A helical surface that mixes arginines, polar groups and exposed hydrophobic side chains poses an awkward problem: a partner has to displace water without stranding the groups that water was satisfying. Our site of this kind lay on a Sel1 repeat family protein from Parvularcula.

Target sequence: MSIETRIEEILSAERVPSADEMYRMGIEASTGVEGGGVDLVAAHKWFNLAALQGNEEAMFYRRQITEEMDSRQVAAAQRDAREWLRKHRPAVTPAA

Starting minibinder, 81 residues: MDKEELEELIEYLERLKPRLNEKYRKIVEEIINLLKKADPSSIKDAADFLEGFDDPDVDLDIKLFKSDLEDLIKKYKKEKQ

Computed backbone of the complex, before any changes:
């Protein structure tokens, strides 16, 4: 492994929120902190992504707020989480 | 259950298939066929098939999809009451 490759790995790691950071982003969206207003769709997305990385509190809150959301809000949040994961995961692109 | 929401999930699985190995592609095709029936029993069977996934390369995608199915099943049951 080259030194240049190792440096790129380190720099890339800083741009991805941790599970704890995603959880707090979900809390902020669910409570409207910083004057953004309550956004359950965004909160569901961040809790779902945090739960994928092992945050059990996020899993609990995702399930709780789902009860307050209608089916269209849940579908939108699920779609947004899938799109976020797709954009922020390293993809192996075939040379062919 | 809302067929449009099921169709969105089916389209997502169709887009995910090229990233899966051959074993998991066949499982996803079974899941898609079950979702196309669009009844509660078939959807529950599809969720059971997802519990058999054990591939770390797509583990996050499958966990997210399983979470999506759980939410939709819960909403479906509440709307039927």

Every structure and every change in binding here was computed, and none was measured. Each round mutated the running best, initially this minibinder, and only improvements were carried forward.

## Round 1: L9I+L64H+K78R

Think of L9I+L64H+K78R as a predicted downgrade to binding. The mutations fell in binder helices 1 and 4, but neither version could be placed reliably on the target, so contacts offered no explanation.

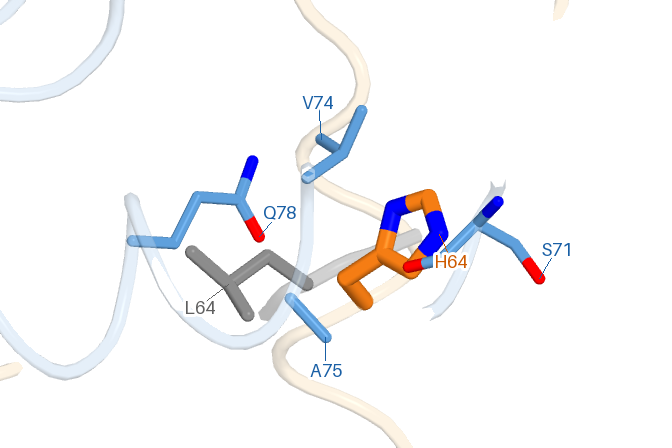
L64H near target Val74 and Gln78, with the old binder overlaid on the new pose: old side chain gray, new one orange, target residues blue. These views use one predicted model apiece and draw its polar contacts as dashes; the text goes by what most predictions agree on, which may be fewer bonds.

## Round 2: Y12Q

The Y12Q variant, built from the running best, was the weaker predicted binder. Helix 1 traded an aromatic ring for an amide, and the pose remained uncertain.

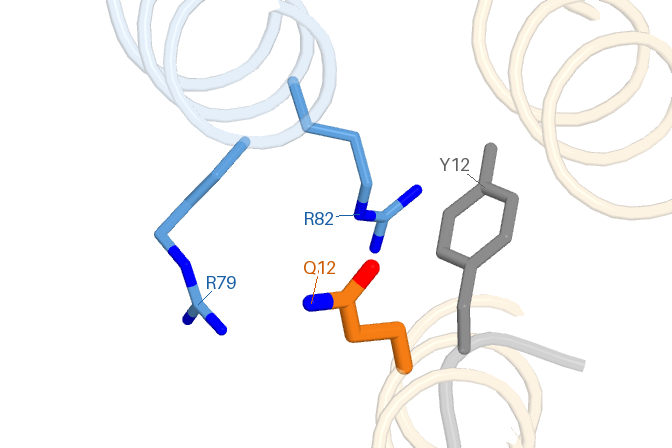
Y12Q with target Arg79 and Arg82.

## Round 3: D61G+S67L+E79M

D61G+S67L+E79M was expected to weaken binding. Helix 4 lost acidic groups and gained hydrophobic ones, but without a dependable pose the cause stayed open.

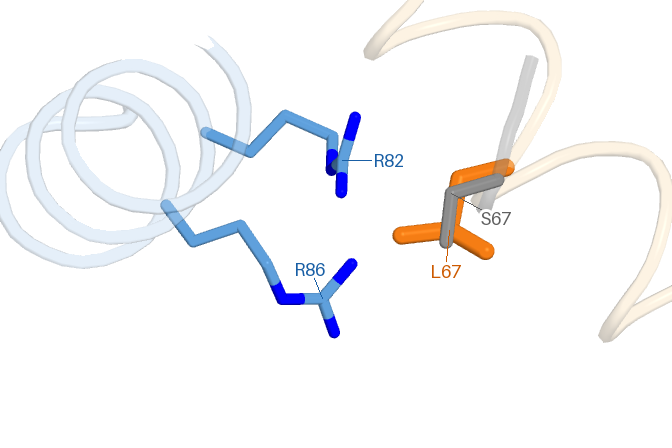
S67L near target Arg82 and Arg86, old binder overlaid.

## Round 4: L60E

With L60E present, the binder's modelled hold loosened. A charge replaced a hydrophobic side chain on helix 4, again with no trustworthy contacts to interpret.

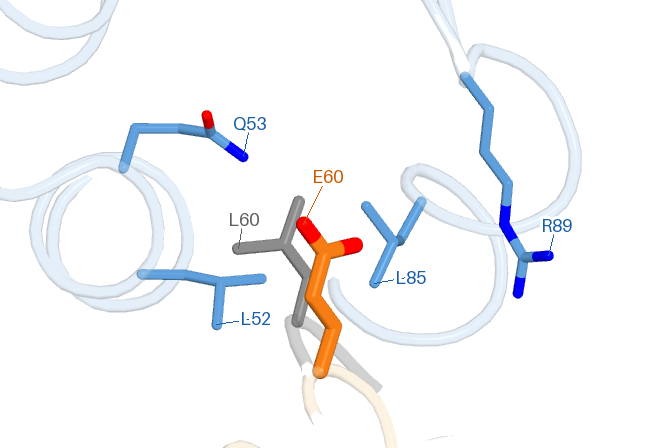
L60E with target Leu52, Leu85 and Arg89.

## Round 5: L9W+Y12H+D68K

L9W+Y12H+D68K amounted to a computed downgrade. It altered side-chain bulk on helix 1 and reversed a charge on helix 4, leaving the placement unresolved.

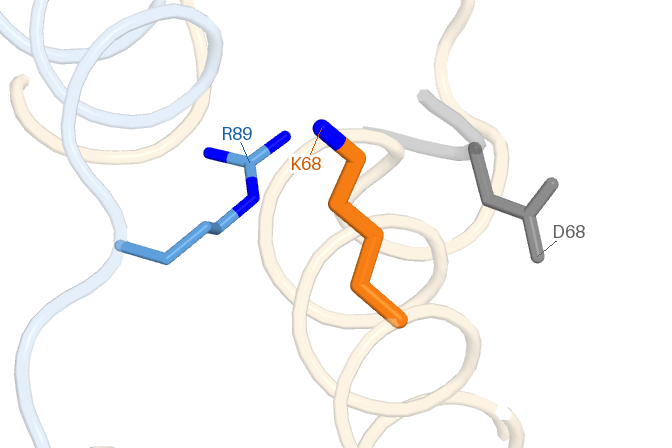
D68K near target Arg89, old binder overlaid.

## Round 6: D68Y

The D68Y variant came out weaker in prediction. An aromatic ring replaced a carboxylate on helix 4, and still no clear binding mode emerged.

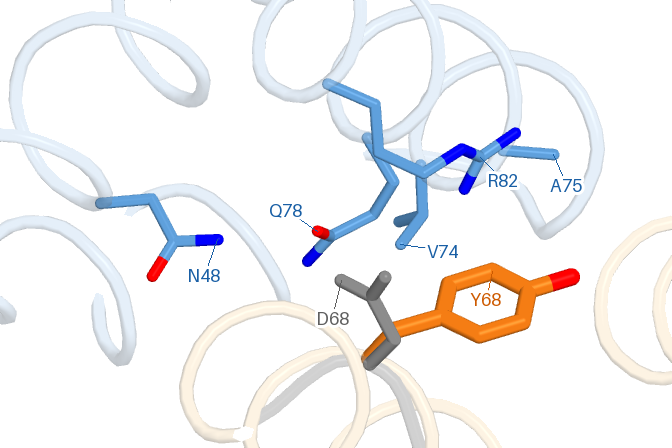
D68Y with target Asn48, Gln78 and Arg82.

## Round 7: E70K

E70K was predicted to weaken binding. This charge reversal on helix 4 also left the pose in doubt, and the starting design remained the running best.

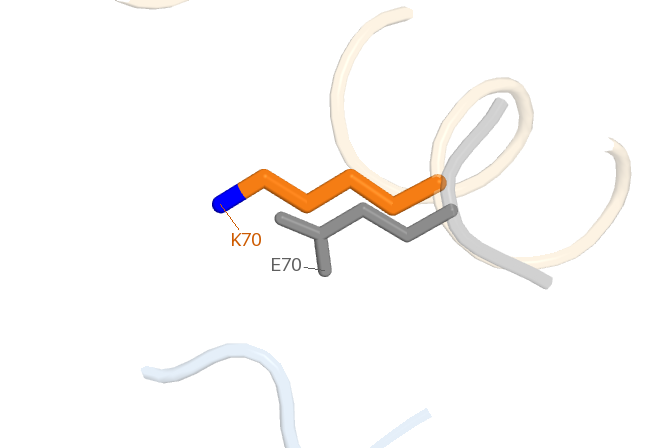
E70K, old binder overlaid, with no target residue close enough to draw.

## Round 8: D61E

Once D61E was present, the predicted hold tightened, and the mutation was kept. The binder now had a credible pose, with Glu61 on helix 4 resting against target Leu85 and Arg89 and forming a salt bridge to that arginine. Glutamate carries aspartate's charge one methylene farther out, which plausibly supplied both reach and packing surface.

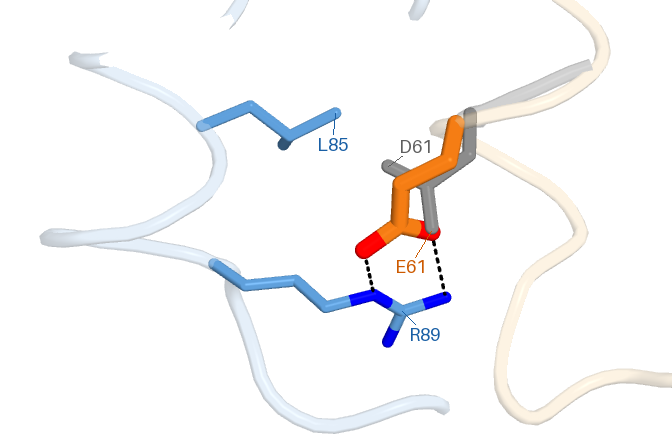
D61E with target Leu85 and Arg89.

## Round 9: S67N

Think of S67N as a predicted upgrade, which joined D61E in the running best. On helix 4, Ser67 had hydrogen-bonded to target Asn48 and Arg62. Asn67 kept the bond to Asn48 and packed against target Met59 and Arg62. The larger polar side chain apparently filled this spot better, even though binder Leu60 lost touch with target Pro90.

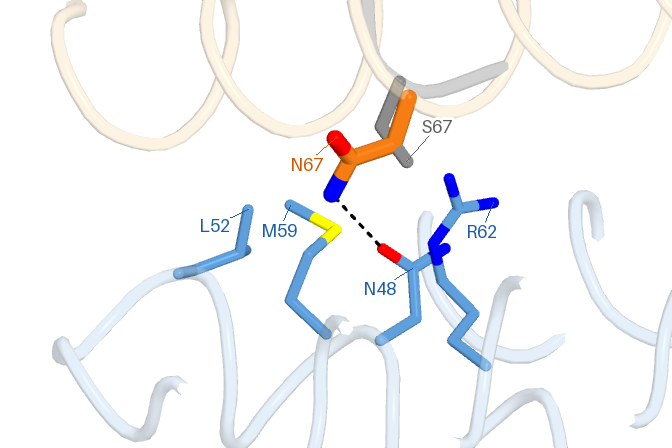
S67N with target Asn48, Met59 and Arg62.

## Round 10: E8Q

Built from that running best, the E8Q variant was the weaker modelled binder. Glu8 on helix 1 had formed salt bridges with target Arg79 and Arg82, whereas Gln8 leaned on Ala75 and hydrogen-bonded to Gln78 and Arg82. Binder Glu4 and Glu5 gained contacts, but Asn67 lost its own. Neutral hydrogen bonds seemed a poor substitute for charge pairing here.

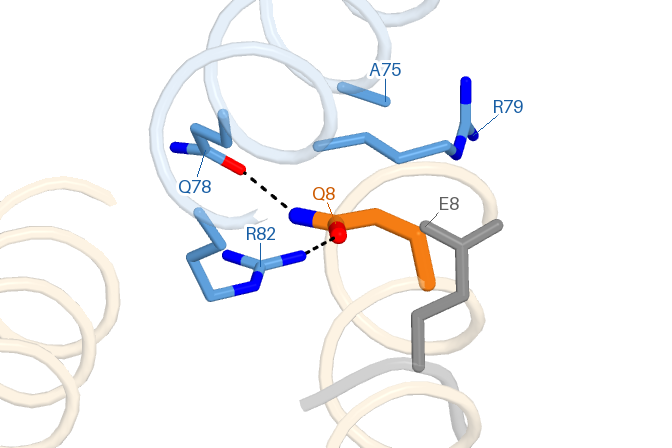
E8Q with target Ala75, Gln78, Arg79 and Arg82.

## Round 11: E8Q+D57V+L60Y

E8Q+D57V+L60Y was expected to weaken binding sharply. Beforehand, binder Glu8 had paired with arginines, loop residue Asp57 had grazed target Arg89, and Leu60 had nestled against target Leu52, Leu85 and Arg89. Afterward, no reliable pose remained. Tyrosine may have suited the leucine's patch poorly, but its share of the damage was not isolated.

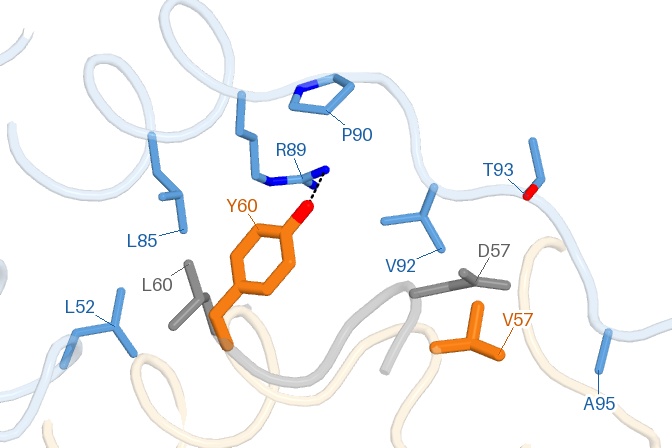
L60Y+D57V with target Leu52, Leu85, Arg89 and Pro90.

## Round 12: E70T

With E70T in place, the computed hold loosened greatly. Glu70 on helix 4 had formed salt bridges to target Arg62 and Arg63. With a short, neutral threonine there, the binder could no longer be positioned with confidence, suggesting that this charge pairing was an anchor.

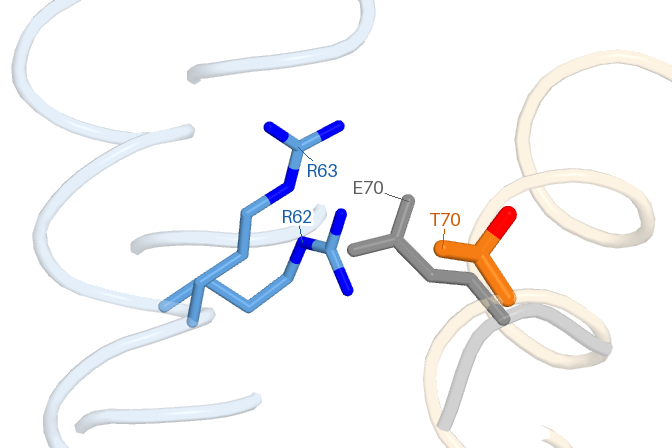
E70T with target Arg62 and Arg63.

## Round 13: V58A+D68Y+E70D

V58A+D68Y+E70D was a large predicted downgrade. Binder Asp68 had a salt bridge to target Arg82, plus packing and a backbone hydrogen bond with Gln78. Tyr68 merely lay against target Ala75 and Gln78. Binder Asp70 lost the glutamate's salt bridges, and loop residue Ala58 lost the valine's faint contact with target Arg89.

The pose shifted, giving binder Leu64 and Lys75 new contacts while Glu8, Glu61 and Asn67 lost some. D68Y was a plausible culprit, having fared poorly alone in the starting design, but this round could not separate the mutations.

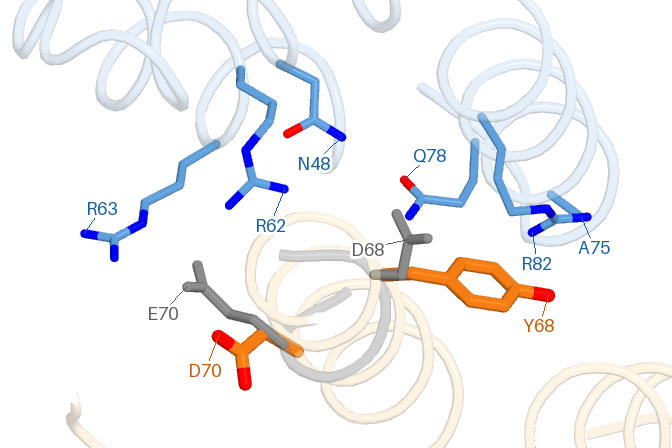
D68Y+E70D with target Arg62, Arg63, Gln78 and Arg82.

## Round 14: E5A+E70D+K74I

The E5A+E70D+K74I variant was the stronger predicted binder, and all three mutations entered the running best. On helix 4, Lys74 had held a positive charge near target Arg63, whereas Ile74 packed against Arg63, Thr66 and Glu67. Binder Asp71 gained a hydrogen bond to target Thr66, and binder Lys75 settled against the same threonine.

Binder Asp70 retained the salt bridges to target Arg62 and Arg63, so the shorter acid could serve in this setting. On helix 1, Ala5 gave up the glutamate's contact with target Ala75. Replacing repulsion with packing was an attractive explanation for the gain, although K74I was never tried alone.

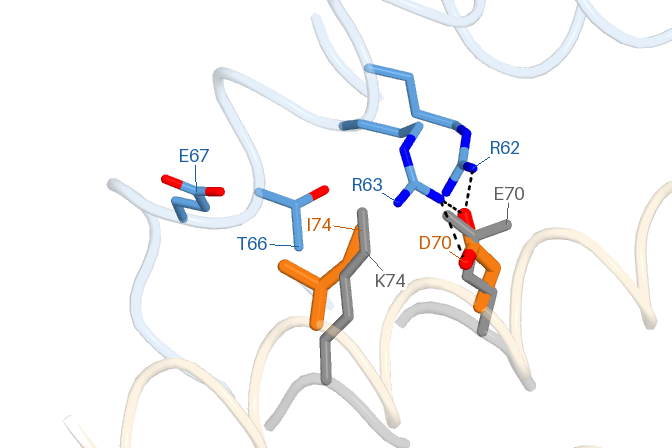
E70D+K74I with target Arg62, Arg63, Thr66 and Glu67.

## Round 15: P56E

P56E was expected to weaken binding severely. Pro56, in a binder loop, had made a backbone hydrogen bond with target Arg89, while Glu56 found no lasting partner. The start of helix 1 gained contacts, but binder Glu8 lost its packing against target Arg79, as did Glu61 against Leu85 and Arg89. Proline's rigidity may have held the loop in a useful shape.

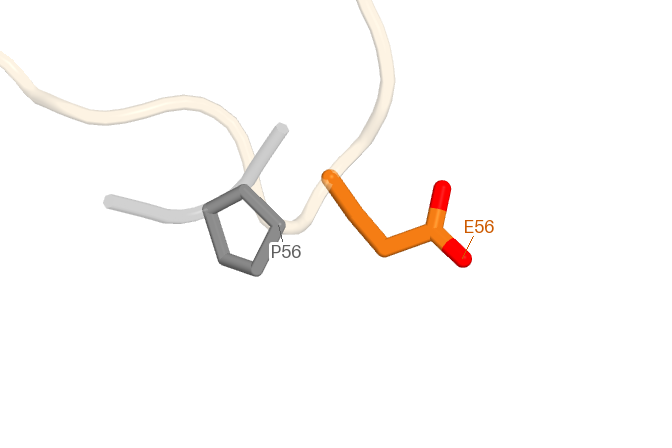
P56E, old binder overlaid, with no target residue near enough to show.

## Round 16: E22A

With E22A present, the modelled hold stayed about the same, and the mutation was not kept. Neither side chain engaged the target steadily from this position on helix 2, which probably explained the indifference.

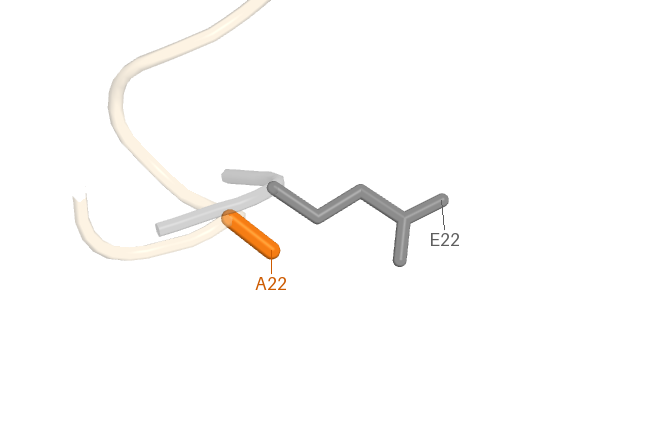
E22A, with no target residue within drawing range.

## Round 17: I74Y

Think of I74Y as a downgrade in predicted binding. Binder Tyr74 still touched target Arg63 and Glu67 and added a hydrogen bond to Glu67, but lost isoleucine's packing against Thr66. Binder Asp70 also lost its salt bridges, and Asp71 its bond to target Thr66. The bulky ring apparently cost its neighbors more than it contributed.

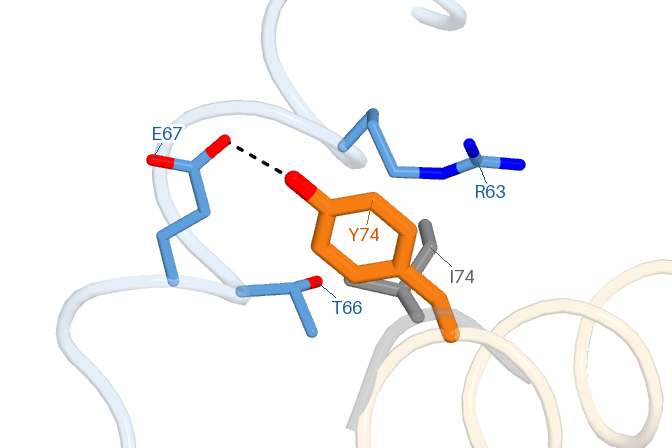
I74Y with target Arg63, Thr66 and Glu67.

## What the predictions favored

The best design overall carried E5A+D61E+S67N+E70D+K74I. It had a confidently modelled interface and was predicted to bind far better than the start.

Final sequence: MDKEALEELIEYLERLKPRLNEKYRKIVEEIINLLKKADPSSIKDAADFLEGFDDPDVDLEIKLFKNDLDDLIIKYKKEKQ

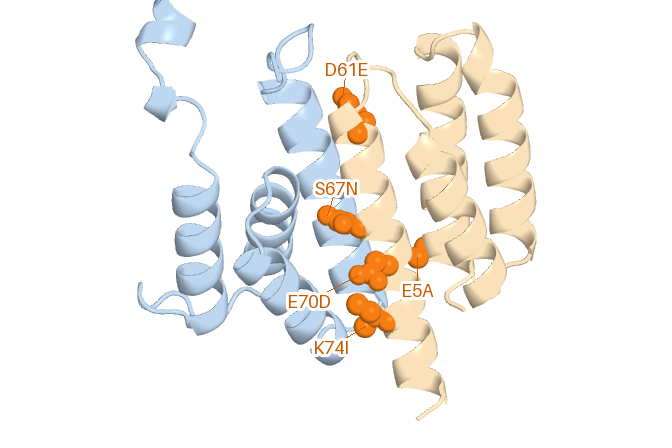
The final complex, with the target pale blue, the binder pale orange and side chains that differ from the start as orange spheres.

The predictions favored acids placed within reach of the target's arginines, mostly along binder helix 4. Binder Asp59 and Glu61 paired with target Arg89, Asp68 with Arg82, Asp70 with Arg62 and Arg63, and Asp71 with Arg62, while Glu8 reached Arg79 and Arg82 from helix 1. Binder position 61 preferred glutamate to aspartate, whereas either acid could form the bridges at 70.

Between those charges, the favored binder had leucines at 60 and 64 against target Leu52, an asparagine at 67 that both packed and hydrogen-bonded, a compact hydrophobic isoleucine at 74, and a loop proline at 56. The predictions argued against removing the binder's negative charge at 8, 68 or 70, putting glutamate at 56 or 60, and placing a bulky aromatic ring, or probably a positive charge, at 74.